# Mutating a minibinder against a DUF7112 family protein

Our target is a DUF7112 family protein from an unclassified Halobaculum.

Here is its sequence: MADRIASDAPAVASHRTHLVRSGGTRLPALAVPDAAALAAGDRIRLVLDGDVCHARVEGGADGPVIRGAYDTGGDLAVIDGRDDSVAPADVPNRLVEWCRAADRERGDAVELDELDPGFHYGLRAPGERAVYDILDRPDTGLRDIARDLDG

And here is our starting binder: MSKKEQVKEIFRRLRKVKEKLKAFDSRLVKQLINATSFNLYEFLDTGIDSYLEDAKLYIRVLEKLEREYREKRREGKVKEFAEELDRYLQ

Folding the sequences together gives this model.
């Protein structure tokens, strides 16, 4: 049983896309290609340099965008206005950090790997090969396993 | 404690346990971390209590596994422990 999947595996649909500016800011955001089967409001797991982050697809003037990626679902809840106990400015945006780490700018090409449509994606530079952990959606029997482990 | 406060507390616990387990290479642990976040967010979106109850179960298990992981680290048996846990997924 394979626990991981490579970006160049036949089952992975890779979509070339590019970075855009986030609204009126100079911060990078990811243009979401139509072929990625994502719509405004969708929440996904987005893998950046092997780290599984949380992101929400937003509407934009030129189509759907992802403006940020965050460490936890709790961080995303703060960004989405669902949790007001922490200021959104205090939550690190890993997509912006990912872009800055390699001097990635508006217009630069990136690859969006579709690992599980609507749920799990990876982001990488063109020509880069990535290997991802497989993530199961929550309704695969995990609850029964957890009950057994709880005792 | 209100249900909204319970969600905040579980996210806080999840952040802590995720950090403590980041070096532990168990697919089951990764799935439990993912499922906790998913259920909390689904509860926030829907108000359906079973999502919150499942998240409570998952975080409790994760915290138990973190304590066991620390013990296995001291014994030098981390790889055996990960393999034992991942057999649940078969």
């Amino acid at each position: 049983m394979a626990d991981r999947i490579a970006s160049d595996a036949p089952a992975v649909a890779s979509h070339r896309t590019h970075l855009v500016r986030s609204g009126g800011t100079r911060l990078p955001a990811l243009a979401v290609p139509d072929a990625a089967a994502l719509a405004a409001g969708d929440r996904i797991r987005l893998v950046l340099d092997g780290d599984v982050c949380h992101a929400r697809v937003e509407g934009g003037a030129d189509g759907p965008v992802i403006r940020g990626a965050y460490d936890t679902g709790g961080d995303l809840a703060v960004i989405d206005g669902r949790d007001d106990s922490v200021a959104p400015a205090d939550v690190p945006n890993r997509l912006v950090e990912w872009c800055r780490a390699a001097d990635r700018e508006r217009g630069d090409a990136v690859e969006l790997d579709e690992l599980d449509p609507g749920f799990h994606y990876g982001l990488r530079a063109p020509g880069e090969r990535a290997v991802y952990d497989i993530l199961d959606r929550p309704d695969t029997g995990l609850r029964d396993i957890a009950r057994d482990l709880d005792g | 404690m209100s249900k909204k406060e319970q969600v905040k507390e579980i996210f806080r616990r999840l952040r802590k346990v995720k950090e403590k387990l980041k070096a532990f290479d168990s697919r089951l642990v990764k799935q439990l971390i993912n499922a906790t976040s998913f259920n909390l967010y689904e509860f926030l979106d829907t108000g359906i209590d079973s999502y919150l109850e499942d998240a409570k179960l998952y975080i409790r298990v994760l915290e138990k596994l973190e304590r066991e992981y620390r013990e296995k680290r001291r014994e030098g048996k981390v790889k055996e422990f990960a393999e034992e846990l991942d057999r649940y997924l078969q």

Every structure and binding effect we discuss is a computed prediction rather than a laboratory measurement.

## Phenylalanine 38 to tryptophan

With the binder's phenylalanine 38 changed to tryptophan, predicted binding is about the same. Either ring rests against the target's Pro138, and the larger one finds no new partner. The starting binder remains our working design.

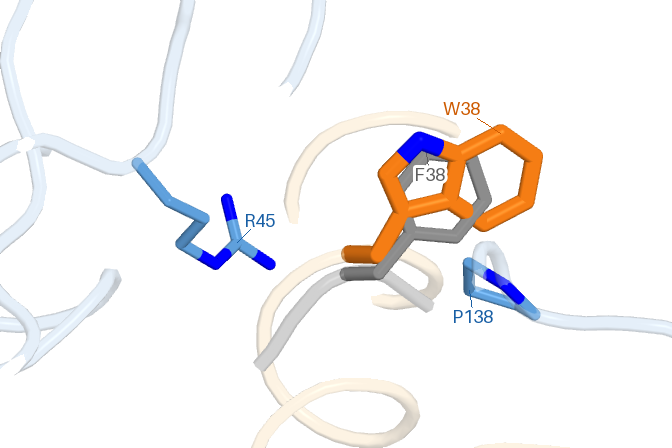
Phenylalanine 38 to tryptophan, with the old side chain in gray, the new in orange, and target Arg45 and Pro138 in blue. Here and below, any dashes link polar atoms that lie close in one sampled model; some don't hold up in repeat predictions, and the text doesn't count them.

## Arginine 60 to histidine, lysine 64 to isoleucine

For the variant with arginine 60 to histidine and lysine 64 to isoleucine, computed binding strength roughly persists. Histidine replaces a salt bridge to target Asp150 with a hydrogen bond, while isoleucine gives up a hydrogen bond to the target's Leu149 backbone. Apparently neither original interaction is essential, but we keep the working design.

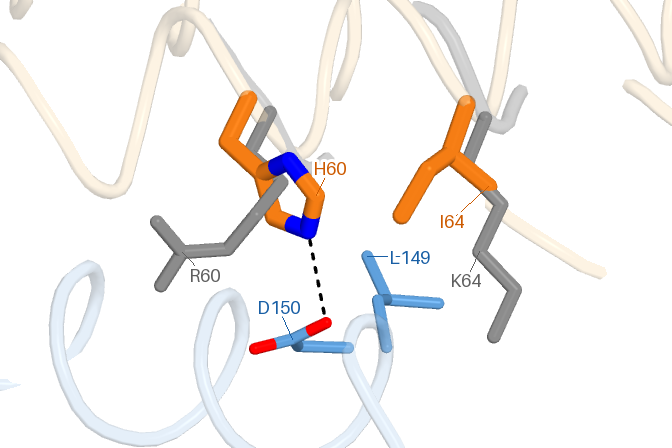
Arginine 60 to histidine and lysine 64 to isoleucine, beside target Leu149 and Asp150.

## Arginine 60 to lysine

Assuming the binder changes arginine 60 to lysine, the complex is expected to be about as stable as before. Lysine, also positive, preserves the salt bridge to target Asp150 and lies against that residue too. We leave the working design unchanged.

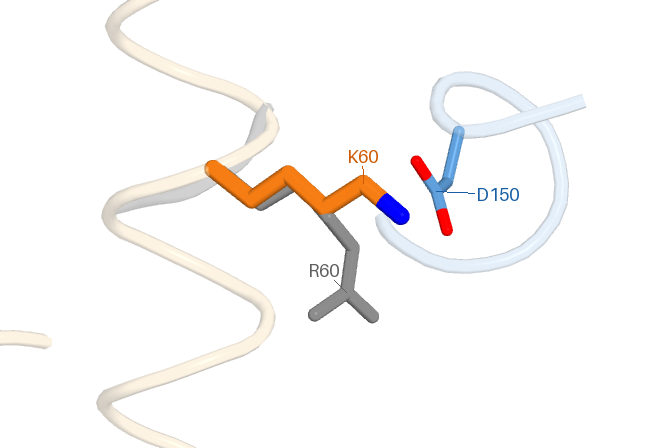
Arginine 60 to lysine, beside target Asp150.

## Arginine 27 to lysine, lysine 30 to glutamate, leucine 32 to phenylalanine

With arginine 27 to lysine, lysine 30 to glutamate and leucine 32 to phenylalanine in place, modelled binding hardly moves. Binder positions 27 and 30 lose their salt bridges to target Asp136 and Asp133. Meanwhile, the phenylalanine reaches beyond target Leu142 to Ile145, Ala146 and Leu149. Hydrophobic gains may offset electrostatic losses. We carry none of these forward.

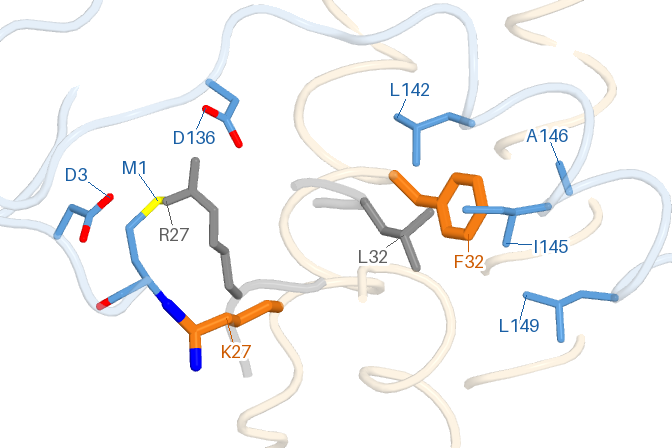
Arginine 27 to lysine and leucine 32 to phenylalanine, with target residues including Asp136, Leu142 and Leu149.

## Phenylalanine 11 to tyrosine

For the phenylalanine 11 to tyrosine variant, predicted affinity stays about level. The added hydroxyl allows a hydrogen bond to the backbone of target Gly74, but binder Lys8 loses its salt bridge to target Asp84, perhaps cancelling the benefit. We keep phenylalanine.

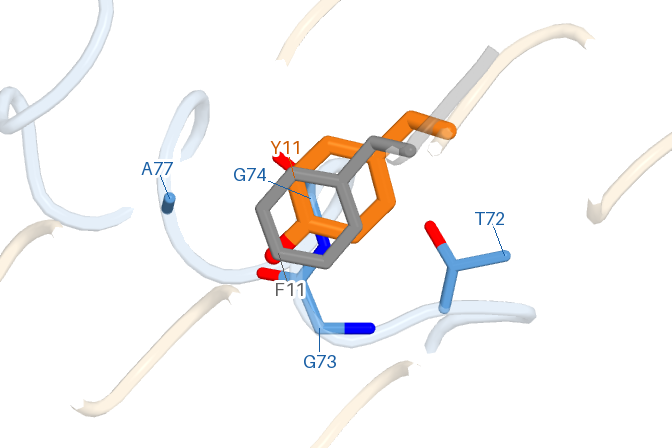
Phenylalanine 11 to tyrosine, near target Thr72, Gly73, Gly74 and Ala77.

## Arginine 27 to tryptophan, tyrosine 41 to threonine, glutamate 42 to alanine

If we change arginine 27 to tryptophan, tyrosine 41 to threonine and glutamate 42 to alanine, the modelled complex is about as stable as before. The small threonine loses tyrosine's contacts with target Leu76, Ala77 and Asp80, and alanine cannot pair with target Arg43. Tryptophan may compensate by lying against the target's N-terminus and Asp133. The working design stands.

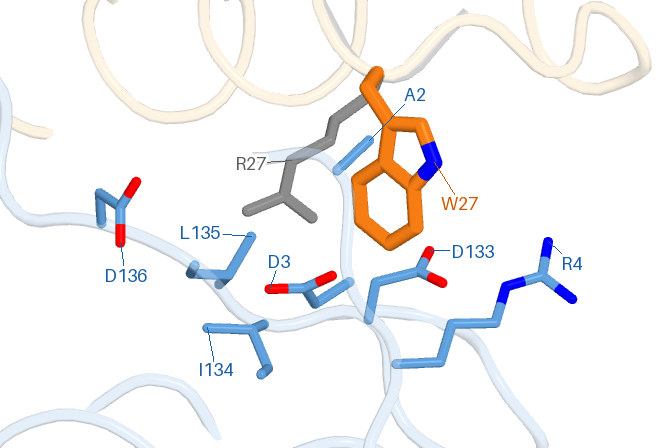
Arginine 27 to tryptophan, near target Ala2 through Arg4 and Asp133 through Asp136.

## Arginine 15 to aspartate

With arginine 15 to aspartate in place, predicted binding is stronger, and this becomes our working design. Yet the charge reversal removes a salt bridge to target Asp75, and binder Lys8 loses its bridges to target Asp83 and Asp84. The contacts do not explain this gain.

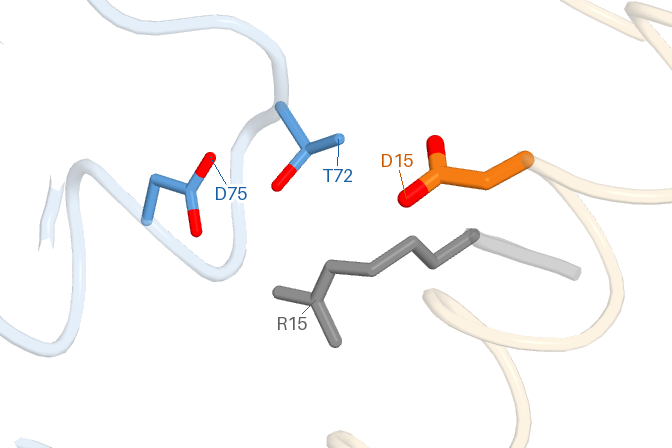
Arginine 15 to aspartate, near target Thr72 and Asp75.

## Aspartate 25 to glutamate, leucine 28 to isoleucine, glutamate 42 to methionine

For the variant with aspartate 25 to glutamate, leucine 28 to isoleucine and glutamate 42 to methionine, computed binding strength shrinks. Binder position 25, in a loop, has no lasting partner either way, and position 28 stays against target Ile145. Methionine trades the salt bridge with target Arg43 for contact with target Ala11, and the binder shifts. That rearrangement may be costly, but we cannot blame any single mutation. We discard the set.

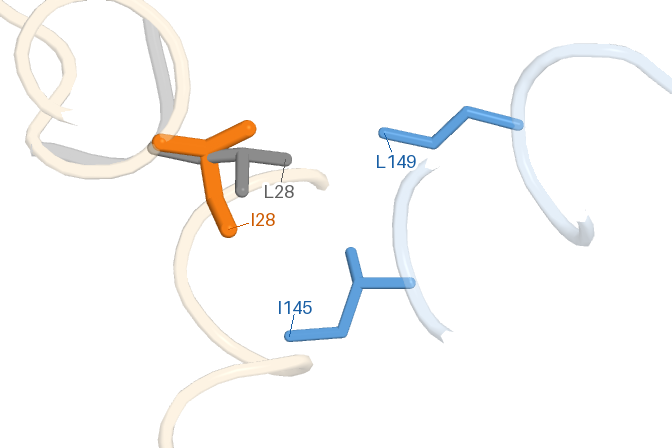
Leucine 28 to isoleucine, near target Ile145 and Leu149, with the old binder superimposed on the new pose.

## Phenylalanine 11 to tryptophan, aspartate 15 to tyrosine, leucine 32 to phenylalanine

Assuming the binder acquires phenylalanine 11 to tryptophan, aspartate 15 to tyrosine and leucine 32 to phenylalanine, the complex is predicted to be less stable. Each ring finds a place on the target: tryptophan at Gly73 and Gly74, tyrosine at Thr72, and phenylalanine along the helix from Leu142 to Leu149. These added contacts leave the decline unexplained, and we drop the variant.

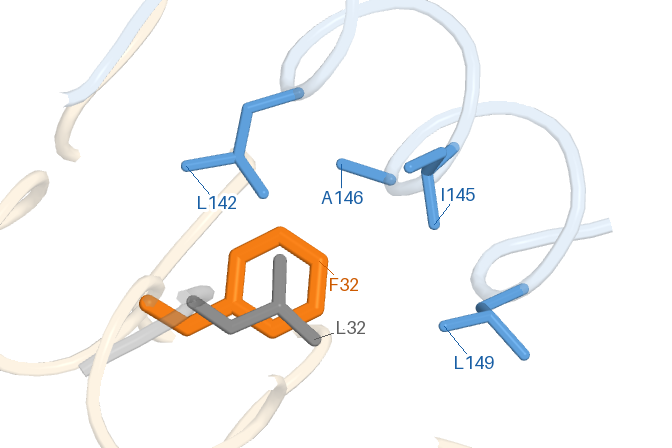
Leucine 32 to phenylalanine, beside target Leu142, Ile145, Ala146 and Leu149.

## Arginine 60 to methionine

With arginine 60 to methionine in place, modelled binding is weaker than for the working design. Methionine is long but uncharged, so it loses the salt bridge and only grazes target Asp150. Recall that histidine and lysine both keep a polar link there and are tolerated, which suggests that the link matters. Arginine stays.

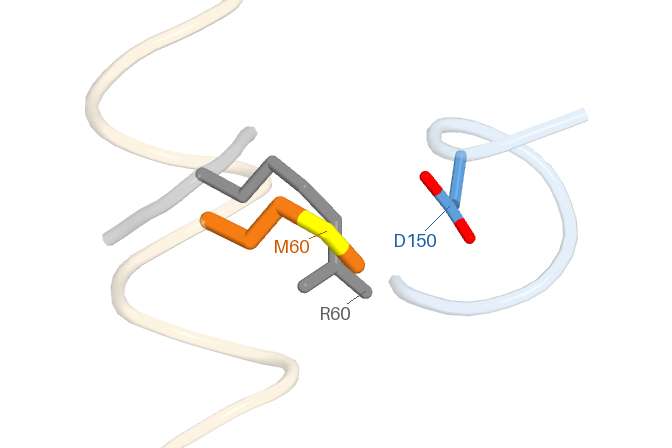
Arginine 60 to methionine, beside target Asp150.

## Alanine 35 to arginine

For the alanine 35 to arginine variant, predicted affinity falls. Alanine, on the binder's second helix, just brushes target Leu142, whereas arginine presses against it and forms a salt bridge with target Asp139. Perhaps accommodating a bulky, charged side chain here costs more than the bridge returns. We keep alanine.

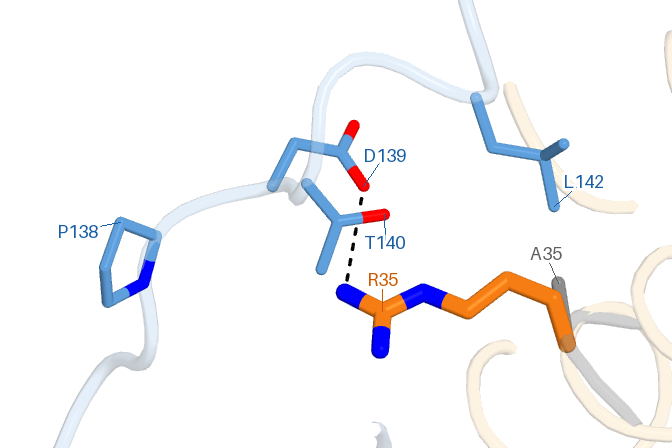
Alanine 35 to arginine, near target Pro138, Asp139, Thr140 and Leu142, with the old binder overlaid on the new pose.

## Phenylalanine 38 to tryptophan, alongside Asp15

If we now change phenylalanine 38 to tryptophan, the computed complex is more stable, and we adopt the mutation. Where phenylalanine meets only target Pro138, the broader ring also reaches target Arg43, Arg45 and Phe119. Binder Lys8 and Arg27 regain salt bridges as well. The same mutation makes little difference in the starting binder, so its value seems to depend on the surrounding interface.

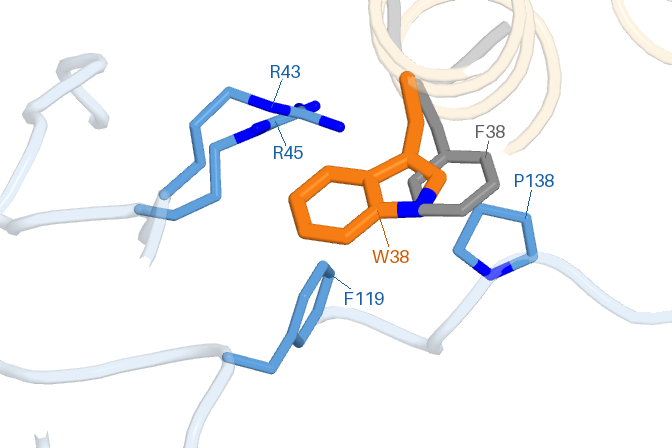
Phenylalanine 38 to tryptophan, among target Arg43, Arg45, Phe119 and Pro138.

## Arginine 60 to lysine, alongside Asp15 and Trp38

With arginine 60 to lysine in this background, predicted binding is stronger, so lysine joins the working design. It keeps the salt bridge to target Asp150 and adds close contact with that residue. It does the same in the starting binder, though, so the contacts cannot tell us why it helps only now.

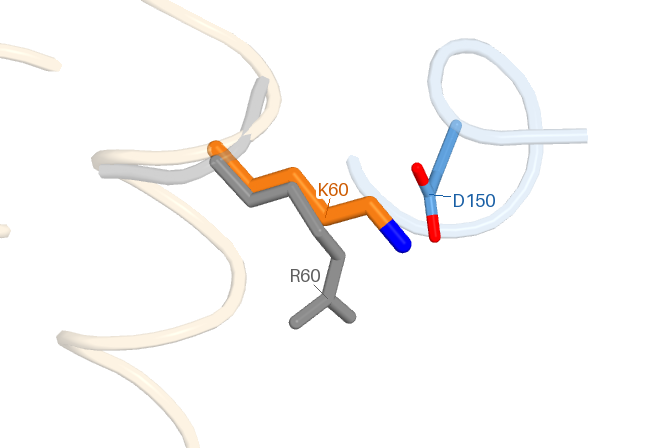
Arginine 60 to lysine, next to target Asp150.

## Glutamine 31 to arginine, tyrosine 41 to histidine

For the variant with glutamine 31 to arginine and tyrosine 41 to histidine, modelled binding strength grows, and we keep both. Glutamine offers target Asp136 a hydrogen bond, whereas arginine forms salt bridges with Asp136 and Asp139, plausibly a better match for this acidic loop. Histidine stays against target Arg43, Leu76 and Ala77, exchanging a hydrogen bond to Asp80 for one to the Gly73 backbone. Either mutation, or both, could be responsible.

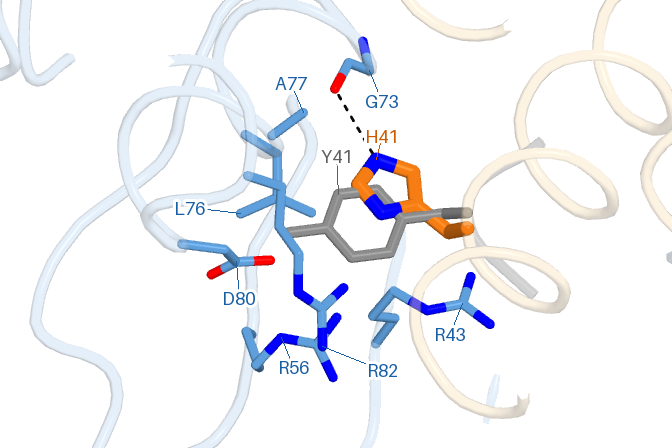
Tyrosine 41 to histidine, with target residues including Arg43, Gly73, Leu76, Ala77 and Asp80.

## Aspartate 15 to arginine, lysine 18 to arginine, serine 37 to alanine

Assuming the binder acquires aspartate 15 to arginine, lysine 18 to arginine and serine 37 to alanine, the complex is expected to be more stable, and we keep all three. Where aspartate only leans on target Thr72, the restored arginine pairs with target Asp75 and Asp83, hydrogen-bonds to the Gly74 backbone and touches Val86. Binder position 18, previously unengaged, meets target Thr72, and the alanine settles against target Gly73. Charge matching may contribute, but these mutations arrive together, and removing Arg15 helps in the starting binder.

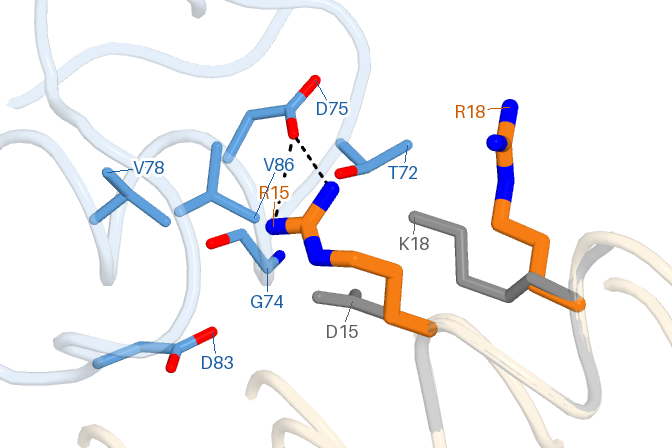
Aspartate 15 to arginine and lysine 18 to arginine, near target Thr72, Gly74, Asp75 and Asp83, with the old binder overlaid on the new pose.

## What this target wants from a binder

That variant is our best overall, with a confidently modelled interface and far better predicted binding than the starting binder.

Here is its sequence: MSKKEQVKEIFRRLRKVREKLKAFDSRLVKRLINATAWNLHEFLDTGIDSYLEDAKLYIKVLEKLEREYREKRREGKVKEFAEELDRYLQ

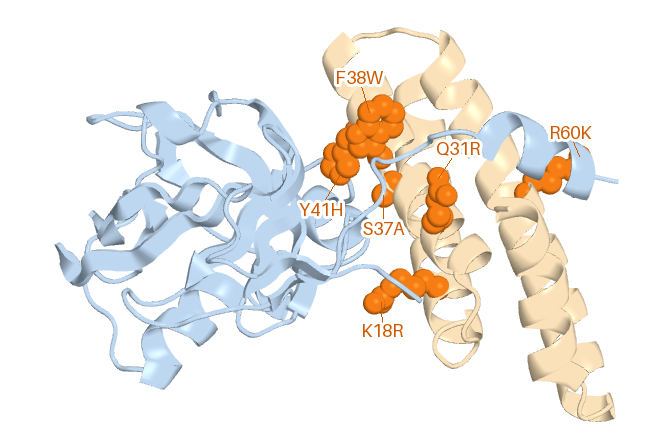
The final complex, with the target in pale blue, the binder in pale orange, and side chains that differ from the start as orange spheres.

So what do the predictions favor? First, complementary charges: binder Lys8, Arg31 and Lys60 face target Asp84, Asp136 and Asp150, while binder Glu42, Asp45 and Asp54 meet target arginines. Binder Arg15 also finds acidic partners, although its value appears to depend on context.

Second, they favor a hydrophobic face, made of binder Leu28, Leu57, Tyr58, Val61 and Tyr88, against the target helix from Leu142 to Leu149. On the binder's second helix, the preferred design places a broad aromatic ring at 38 against target Pro138, with a small side chain at 37 and a hydrogen-bonding ring at 41 beside target Gly73.

Finally, they discourage nonpolar methionine at binder position 60, bulky arginine at 35, the combined aromatic mutations at 11, 15 and 32, and the set that puts methionine at 42. Extra contacts alone do not ensure better predicted binding, and a neutral mutation can deserve another try once the rest of the binder changes.